Changing an antibody Fv against a Roadblock/LC7 protein

The target is a Roadblock/LC7 domain-containing protein from a Myxococcales bacterium, possibly a single domain of it.

Target sequence: MSLDSTLAEFMSAGSGILGVALMDGDGIPIAETTQPEAGALLPEGEMSTLAVEFERVLGEADKAADAVVGGPLRETQIFMARFSLFFTRVADGLTLVVALEPNGNLGKARYLIRRKILDIREEIEVPQQLIAD

Starting Fv: VH: QVQLQQPGSELVRPGASVKLSCKASGYTSTSRLFHWVKQRPGQGLEWIGNIFEDFKYTNYNEKFKRKATLTVDTSSNTAYMELSSLTSEDSAVYFCTVTPIDYWGQGTSVTVSS VL: DVVMTQTPLSLPVSLGDQASISCRSSQSRLDAFGEYNLHWYLQKPGQSPKLLIYKVSNRASGVPDRFSGSGSGTDFTLKISRVEAEDLGVYFCSQGTFSSVTFGGGTKLEIK

A model of the two together, with the target as the first chain:
């Protein structure tokens, strides 16, 4: 599996996805990809500003979750007037961010996110000897 | 099966640098997370850092940020760790592993001596 | 960073004895999927470490039933129901994230 190819598959799905990024535990993007026309909706046509700004918000939500003994956040969805953001934990310290246009196919986007998360987790967290040759 | 090949030993002078290699084979995927681990004689394991092959994205244990530099050559499937400004405290066995930390190389024994 | 503390540092046993090794972390590292990424390794003399138990309680391939792992929160335990000669060596626990891994200090299992 390649992370570049994984991110590219989001962009080819035709679901209204504006962009996708993979960010570390400090909100720093490891990789990102956007549609050519994302500049009309995303700040500077980039995912990096979104990831950094909202990582601070997610940090506060994590603190609240801890205070109520809810455990770490798994998913957060934020619907705004110009686009929506989907934050999904891939592994401890690694978060997938997807930006969706307001009229995008929400169901298809959620399905794709779930499938890609499972693929990535199998490569990162499962010992290699448990994956059949 | 995943296999990690490391050279057996390196003899280096104090103040010099050494670049250790870890050649991987047996993969079905190109996205791998290589880890490096230090073990001094009679002591425990210390995680040095990792590098994600796909984006060459790195993480370092703070203790080793000024000591180690991790790189990877995806065309040869070889991870590298360069250790700089060597002292006797750097004499150790250095293992490479891949995520999950299950496949280990045999380790390279680095000896720093005048 | 999480500190991993193993006890005991040395565990002398007779063959056939039960052995128990503790690994404690300075804080709980439950991940977003309700799992602990805590693993156990055995390093035999002159060899690389080998995975025994992953994610607290799952035995790696080829690991005998006499090895079991348990725990949650900050307290984790590896048990060997009947120690055999091939079990001798140094045991390490580990816990970590994508970006940071910590090992315990090790427990040497040895014959009395």
């Amino acid at each position: 599996m390649s992370l570049d190819s994984t991110l590219a598959e989001f962009m080819s799905a035709g679901s209204g996805i504006l962009g996708v990024a993979l960010m570390d535990g400090d909100g720093i993007p490891i990789a990102e990809t956007t549609q050519p026309e994302a500049g009309a909706l995303l700040p500077e046509g980039e995912m990096s500003t979104l990831a950094v700004e909202f990582e601070r918000v997610l940090g506060e939500a994590d603190k609240a979750a801890d205070a109520v003994v809810g455990g770490p956040l798994r998913e957060t969805q934020i619907f705004m007037a110009r686009f929506s953001l989907f934050f999904t934990r891939v592994a401890d310290g690694l978060t997938l961010v997807v930006a969706l246009e307001p009229n995008g196919n929400l169901g298809k986007a959620r399905y794709l996110i779930r499938r890609k998360i499972l693929d990535i987790r199998e490569e990162i967290e499962v010992p290699q000897q448990l994956i059949a040759d | 099966q995943v296999q990690l090949q490391q050279p057996g030993s390196e003899l280096v002078r104090p103040g010099a640098s050494v670049k250790l290699s870890c050649k991987a084979s047996g993969y079905t995927s190109t996205s791998r997370l290589f880890h490096w681990v230090k073990q001094r004689p009679g002591q425990g394991l210390e995680w040095i850092g990792n590098i994600f092959e796909d984006f060459k994205y790195t993480n370092y244990n703070e203790k080793f940020k000024r000591k180690a530099t991790l790189t990877v050559d995806t065309s040869s499937n070889t991870a590298y760790m360069e250790l700089s400004s060597l002292t006797s405290e750097d004499s150790a066995v250095y293992f490479c592993t891949v995520t999950p930390i299950d496949y280990w190389g045999q380790g390279t024994s680095v000896t720093v001596s005048s | 960073d999480v500190v991993m503390t193993q006890t005991p540092l040395s565990l002398p046993v007779s063959l056939g004895d039960q052995a128990s090794i503790s690994c404690r972390s300075s804080q709980s590292r439950l991940d977003a999927f309700g799992e602990y990424n805590l693993h156990w390794y055995l390093q035999k003399p002159g060899q690389s470490p080998k995975l025994l138990i992953y994610k607290v309680s799952n035995r790696a391939s080829g690991v005998p039933d006499r090895f079991s792992g348990s725990g949650s929160g900050t307290d984790f335990t590896l048990k060997i129901s009947r120690v055999e000669a091939e079990d001798l060596g140094v045991y390490f626990c580990s816990q970590g994230t994508f970006s940071s891994v910590t090992f315990g200090g090790g427990t040497k299992l040895e014959i009395k």

The site takes in the target's N-terminus, strand and loop residues around Asp24, Ile30, Arg74 and Arg89 to Leu94, and the C-terminal stretch from Ile117 to Leu130. Numbering is sequential along each chain, and residues without a heavy-chain or light-chain label belong to the target. Every structure, gain, loss and tie here is a computational estimate rather than a measurement. Each step modifies the reference, the best design so far.

1. With light-chain serine 61 to threonine, the predicted hold on the target is neither firmer nor looser. Packing against Gln129 gives way to a hydrogen bond from the binder's backbone, apparently an even trade. The serine stays.

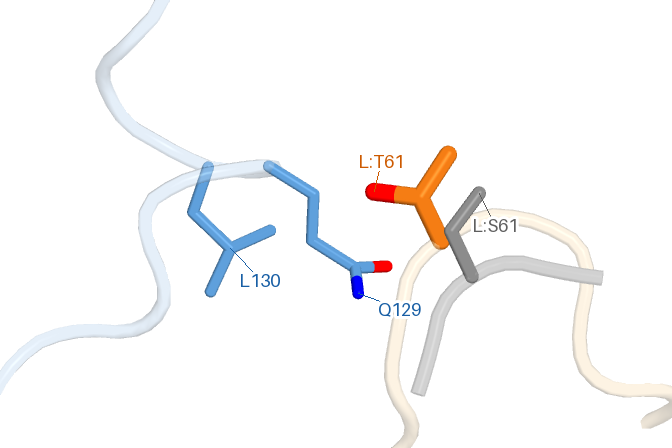
Light-chain serine 61 to threonine near Gln129 and Leu130, with the old side chain gray, the new one orange and target residues blue. These views use one predicted model apiece and draw its polar contacts as dashes; some don't hold up in repeat predictions, and the text doesn't count them.

2. Given light-chain serine 99 to glutamine, the variant is expected to surpass the reference. The serine makes no steady contact, whereas glutamine packs on Asp24 and hydrogen-bonds to the Gly25 backbone. Its extra length probably brings an amide within reach of this polar turn. This becomes the reference.

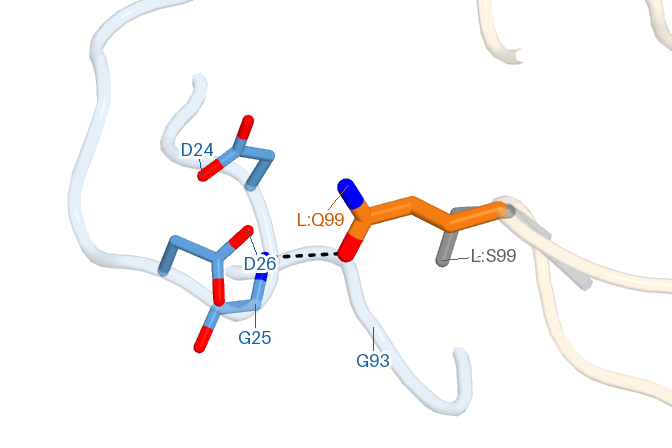
Light-chain serine 99 to glutamine near Asp24, Gly25 and Asp26.

3. Light-chain phenylalanine 33 to tyrosine looks like an upgrade in silico. The ring still lies against Arg74, Arg89 and Arg121, gives up Val90 and Ile117, and gains a hydrogen bond to the Arg89 backbone. Aromatic rings suit arginines, and the hydroxyl plausibly anchors this one. The tyrosine is kept.

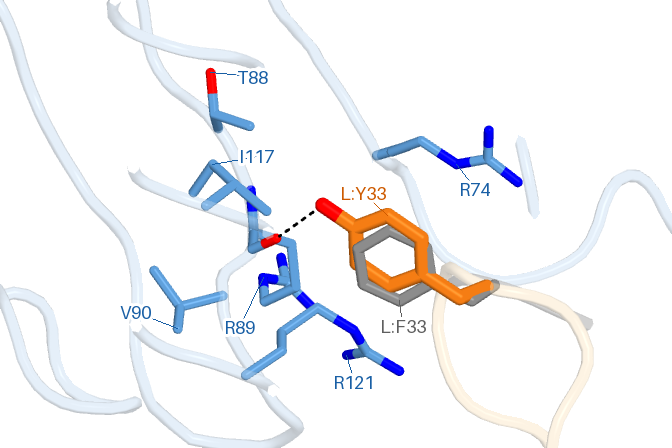
Light-chain phenylalanine 33 to tyrosine among Arg74, Arg89 and Arg121.

4. With light-chain tyrosine 33 to asparagine, tyrosine 54 to glutamine and phenylalanine 98 to isoleucine, predicted binding seems far weaker. Light-chain Asn33 only grazes the arginine patch, and light-chain Gln54 leaves Pro127 and Leu130. Light-chain Ile98 loses the packing on Ile30, Gly93 and Leu94 and the backbone hydrogen bond with Asp92. The lost rings probably matter, though their shares cannot be separated.

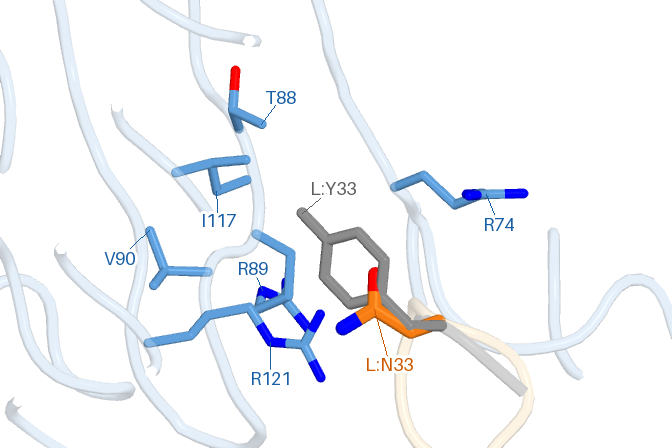
Light-chain tyrosine 33 to asparagine among Arg74, Arg89 and Arg121.

5. For heavy-chain valine 98 to tyrosine, the predicted outlook is neutral. The valine only brushes Gln128 and the tyrosine finds no lasting partner, so the valine remains.

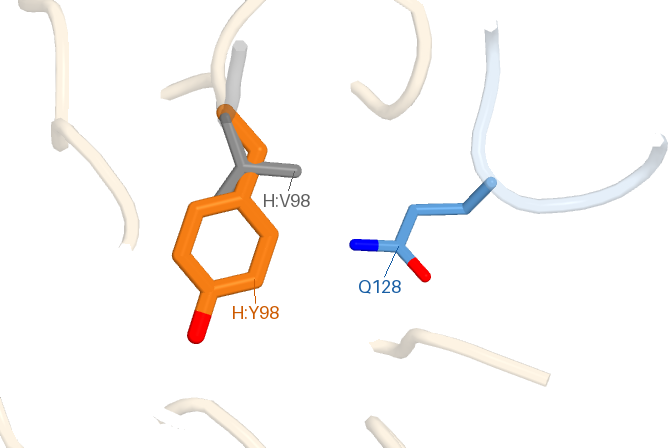
Heavy-chain valine 98 to tyrosine near Gln128.

6. Heavy-chain tyrosine 27 to aspartate and aspartate 54 to leucine, with light-chain phenylalanine 98 to leucine, give a looser predicted hold. Heavy-chain Asp27 loses Gln128, while heavy-chain Leu54 picks up packing on Asp4. Light-chain Leu98 keeps the backbone bond to Asp92 but no longer packs on Ile30, Gly93 or Leu94, a possible cause of the decline. None is kept.

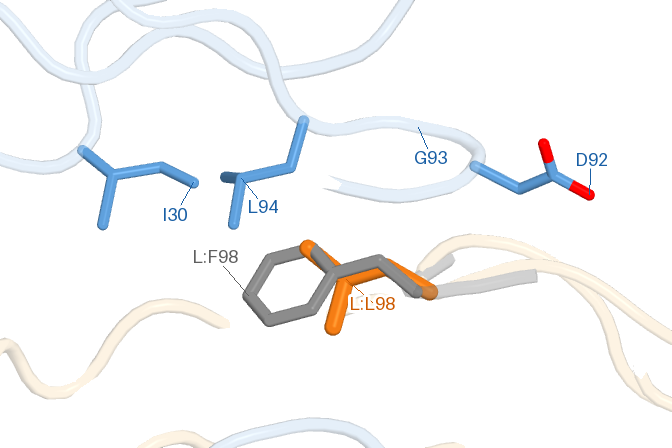
Light-chain phenylalanine 98 to leucine near Ile30, Asp92 and Leu94.

7. Given heavy-chain serine 31 to leucine and aspartate 54 to phenylalanine, plus light-chain tyrosine 54 to serine, the variant is expected to fall far short of the reference. Heavy-chain Leu31 packs on Leu3 but cannot make the serine's hydrogen bond to its backbone, and heavy-chain Phe54 finds no steady partner. Light-chain Ser54 loses Pro127 and Leu130, so both ends of the target seem less well held.

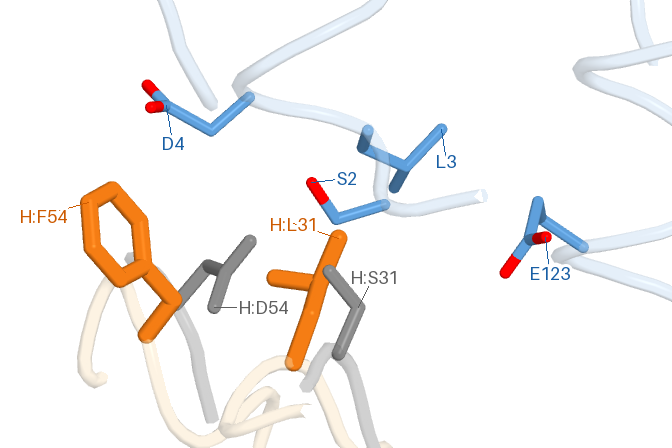
Heavy-chain serine 31 to leucine and aspartate 54 to phenylalanine near Ser2, Leu3 and Asp4.

8. Heavy-chain serine 31 to aspartate, proline 100 to glutamate and tyrosine 103 to asparagine look like a downgrade in the model. The aspartate keeps the bond to Leu3 but drops Ser2, and neither tyrosine nor asparagine makes steady contact here. The glutamate loses the proline's packing along Glu125 to Pro127. Added negative charge may also sit poorly near the acidic Asp4 and Glu125.

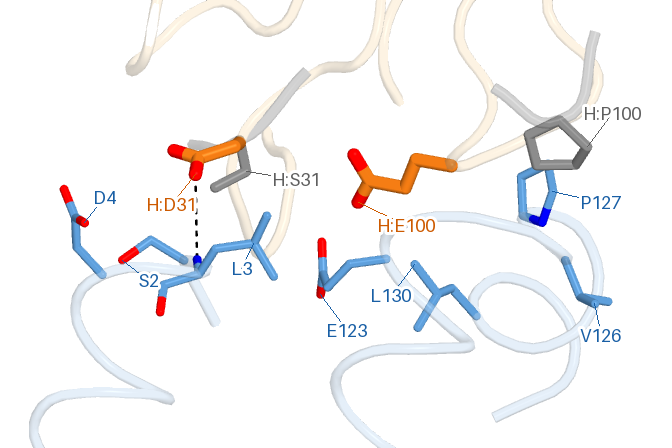
Heavy-chain serine 31 to aspartate and proline 100 to glutamate, with Ser2, Leu3, Val126 and Pro127.

9. With heavy-chain aspartate 54 to glutamate and isoleucine 101 to leucine, plus light-chain valine 56 to alanine, predicted binding seems stronger. Where the aspartate hardly reached the N-terminus, the longer glutamate packs on Ser2 and Leu3 and hydrogen-bonds to the backbone of Leu3 and Asp4, despite Asp4's like charge. The other two positions make no steady contact, but could act indirectly, since light-chain Leu30 now meets Pro72 and light-chain Asn37 bonds to Asp92. All three changes carry forward.

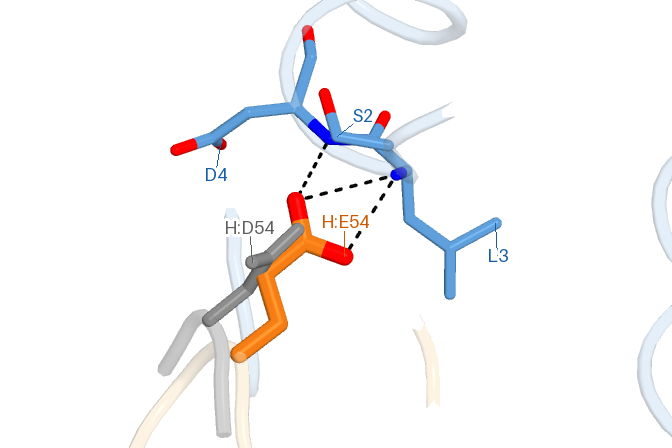
Heavy-chain aspartate 54 to glutamate near Ser2, Leu3 and Asp4.

10. Heavy-chain threonine 99 to asparagine has a neutral predicted outlook. A hydrogen bond to the Ile124 backbone replaces packing on that residue, with no evident profit. The threonine stays.

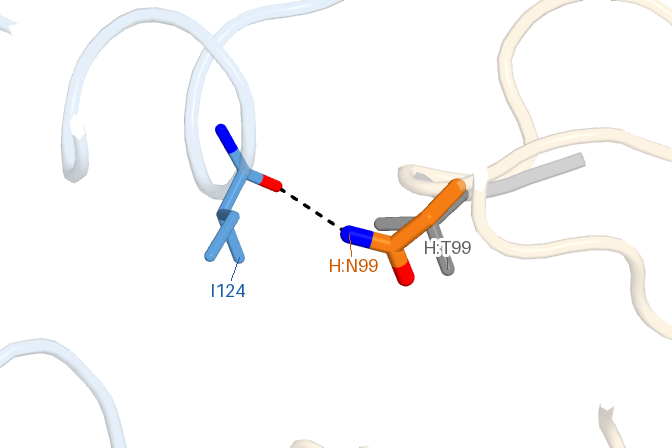
Heavy-chain threonine 99 to asparagine beside Ile124.

11. Heavy-chain glutamate 54 to aspartate, with light-chain tyrosine 33 to phenylalanine and glutamine 99 to serine, leaves the modelled hold much looser. These reversions remove the hydrogen bonds to Asp4, Arg89, Asp24 and Gly25. The phenylalanine regains Val90 and Ile117, but that does not appear to compensate, consistent with steps 2, 3 and 9.

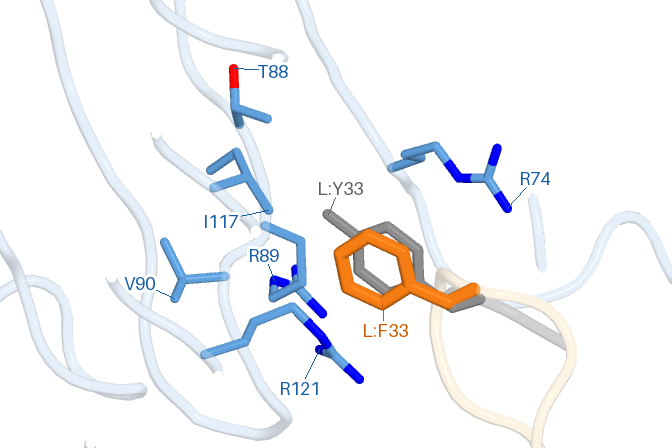
Light-chain tyrosine 33 to phenylalanine near Arg89, Val90 and Ile117.

12. Given heavy-chain tyrosine 27 to glutamate, the variant is expected to equal the reference, which stands. Packing on Gln128 goes, as does the bond from heavy-chain Ser29 to Glu123. Both seem dispensable, which suggests that their loss was not the trouble in step 6.

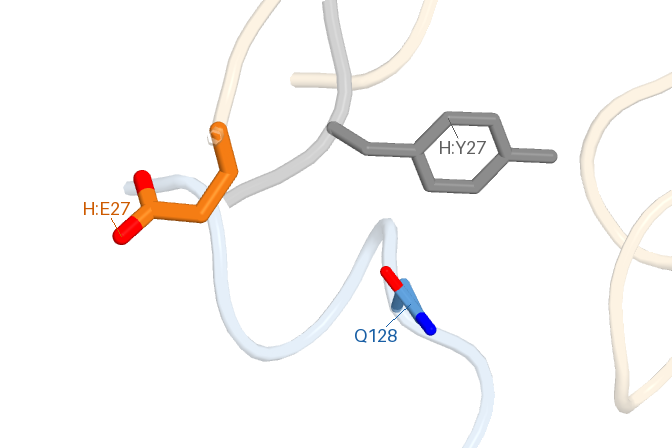
Heavy-chain tyrosine 27 to glutamate near Gln128.

13. Heavy-chain aspartate 102 to asparagine looks like a wash computationally. It keeps Pro127 but loses packing on Gln128 and hydrogen bonds to the Gln128 and Gln129 backbone. The contacts do not explain why this costs so little. The aspartate remains.

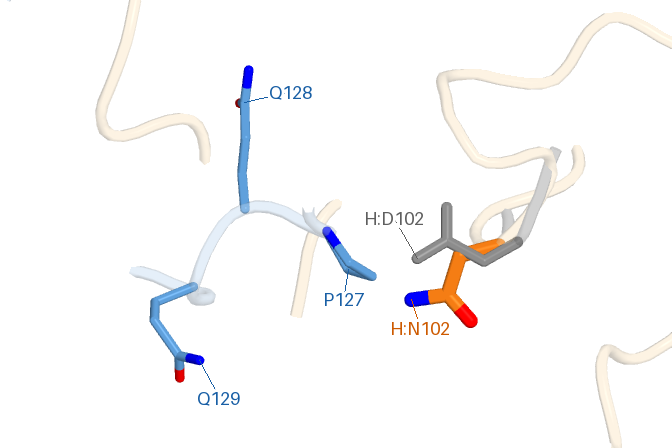
Heavy-chain aspartate 102 to asparagine near Pro127, Gln128 and Gln129.

14. With heavy-chain lysine 56 to serine, and light-chain alanine 60 to phenylalanine and glycine 96 to asparagine, predicted binding seems stronger. The alanine only skimmed Gln129, whereas the phenylalanine packs on Pro127, a natural partner for an aromatic ring. The serine and asparagine make no steady contact. The ring is the visible explanation, though untested alone, and the trio enters the reference.

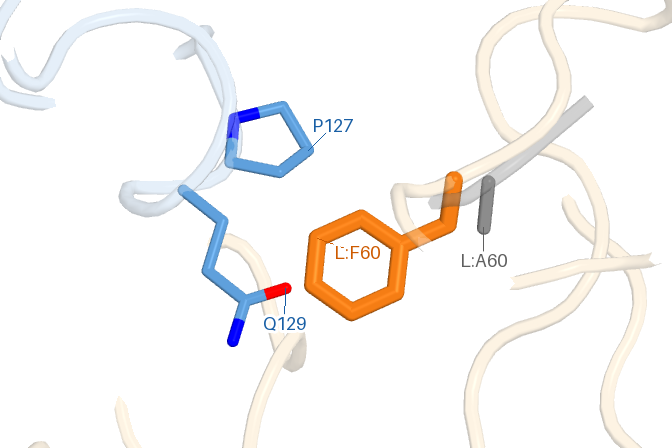
Light-chain alanine 60 to phenylalanine near Pro127 and Gln129.

15. For light-chain aspartate 31 to tyrosine, tyrosine 33 to isoleucine and tyrosine 54 to tryptophan, the predicted outlook is negative. The new tyrosine packs on Ala91 and Asp92 and replaces a like-charge encounter with Glu125 by a hydrogen bond, while the tryptophan adds Val126. But the isoleucine retains only Arg74, light-chain Ala32 loses its packing, and light-chain Glu35 loses its salt bridge to Arg121. Losses at the arginines probably outweigh the gains.

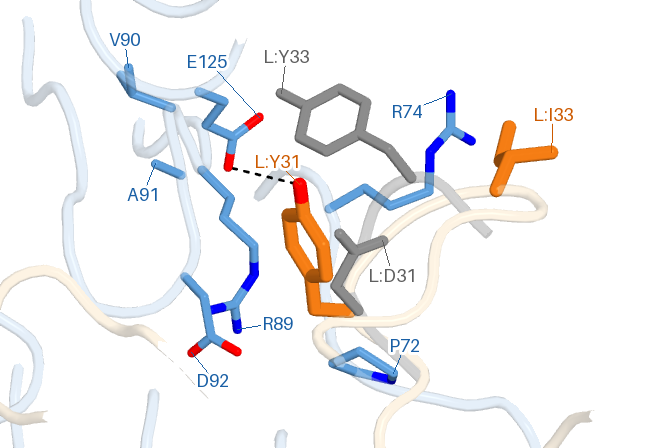
Light-chain aspartate 31 to tyrosine and tyrosine 33 to isoleucine near Arg74, Arg89, Asp92 and Glu125.

16. Light-chain tyrosine 33 to leucine gives a looser predicted hold. Leucine touches Arg74 and Arg121 but loses both the packing and the hydrogen bond at Arg89. Made alone, this change suggests that hydrophobic bulk cannot replace the hydroxyl-bearing ring.

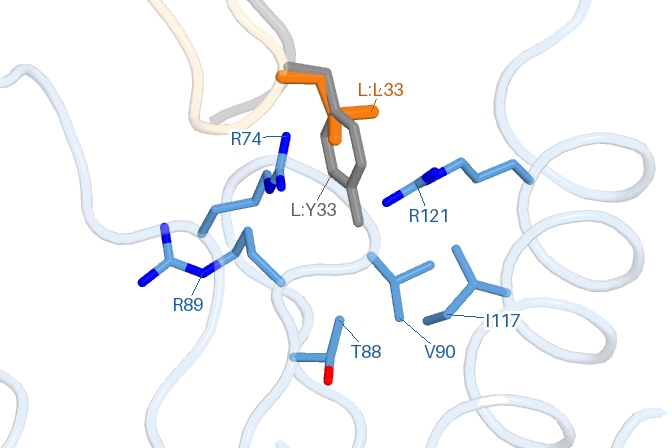
Light-chain tyrosine 33 to leucine among Arg74, Arg89 and Arg121.

17. Given heavy-chain proline 100 to glycine, with light-chain serine 61 to glycine and phenylalanine 98 to aspartate, the variant is expected to fall far below the reference. No reliable complex emerges, so its contacts cannot be read. The old residues met Glu125 and Pro127, Gln129, and the Ile30 and Leu94 patch, respectively. Added flexibility and a charge facing that nonpolar patch are plausible causes.

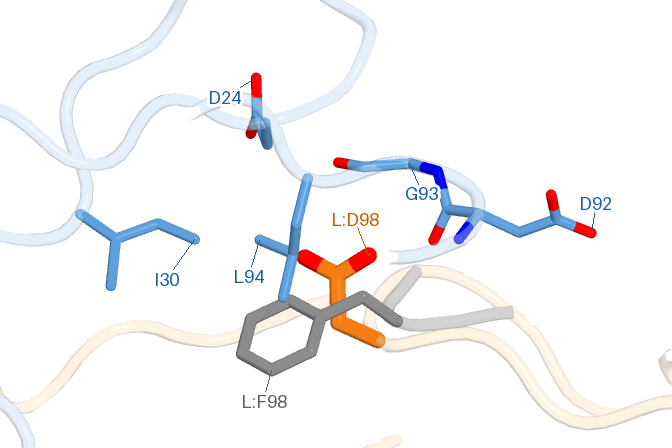
Light-chain phenylalanine 98 to aspartate near Ile30, Asp92 and Leu94.

The best design is the reference from step 14, with a confidently modelled interface and far better predicted binding than the start. It carries heavy-chain Glu54, Ser56 and Leu101, and light-chain Tyr33, Ala56, Phe60, Asn96 and Gln99.

Final Fv: VH: QVQLQQPGSELVRPGASVKLSCKASGYTSTSRLFHWVKQRPGQGLEWIGNIFEEFSYTNYNEKFKRKATLTVDTSSNTAYMELSSLTSEDSAVYFCTVTPLDYWGQGTSVTVSS VL: DVVMTQTPLSLPVSLGDQASISCRSSQSRLDAYGEYNLHWYLQKPGQSPKLLIYKASNRFSGVPDRFSGSGSGTDFTLKISRVEAEDLGVYFCSQNTFQSVTFGGGTKLEIK

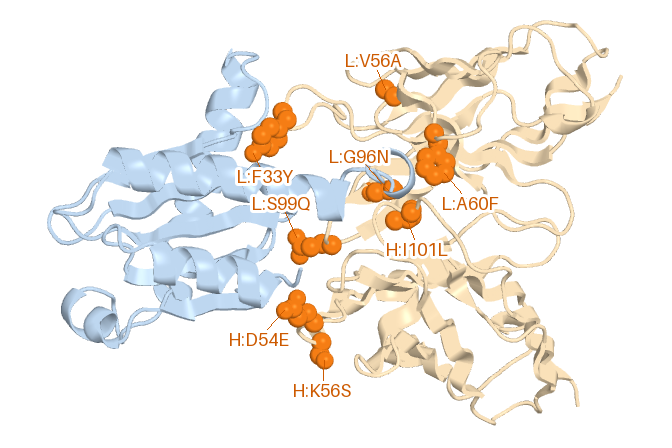
The final complex, with the target pale blue, the binder pale orange and side chains that differ from the start as orange spheres.

The predictions most clearly favor light-chain Tyr33 among the arginines, bonded to the Arg89 backbone, and the long polar light-chain Gln99 at Asp24 and Gly25. Combined changes also point to light-chain Phe98 on Ile30 and Leu94, to rings against Pro127 from light-chain Tyr54 and Phe60 and heavy-chain Pro100, and to hydrogen-bonding heavy-chain Ser31 and Glu54 at the N-terminus. Heavy-chain Phe52, Phe55 and Tyr57 cover Leu3, Ile30 and Asp24 but were never varied. The predictions argue against replacing the light-chain aromatic residues with smaller or charged ones, or putting hydrophobic side chains where the N-terminal backbone offers hydrogen bonds. Single changes around Gln128 and Gln129 make little predicted difference.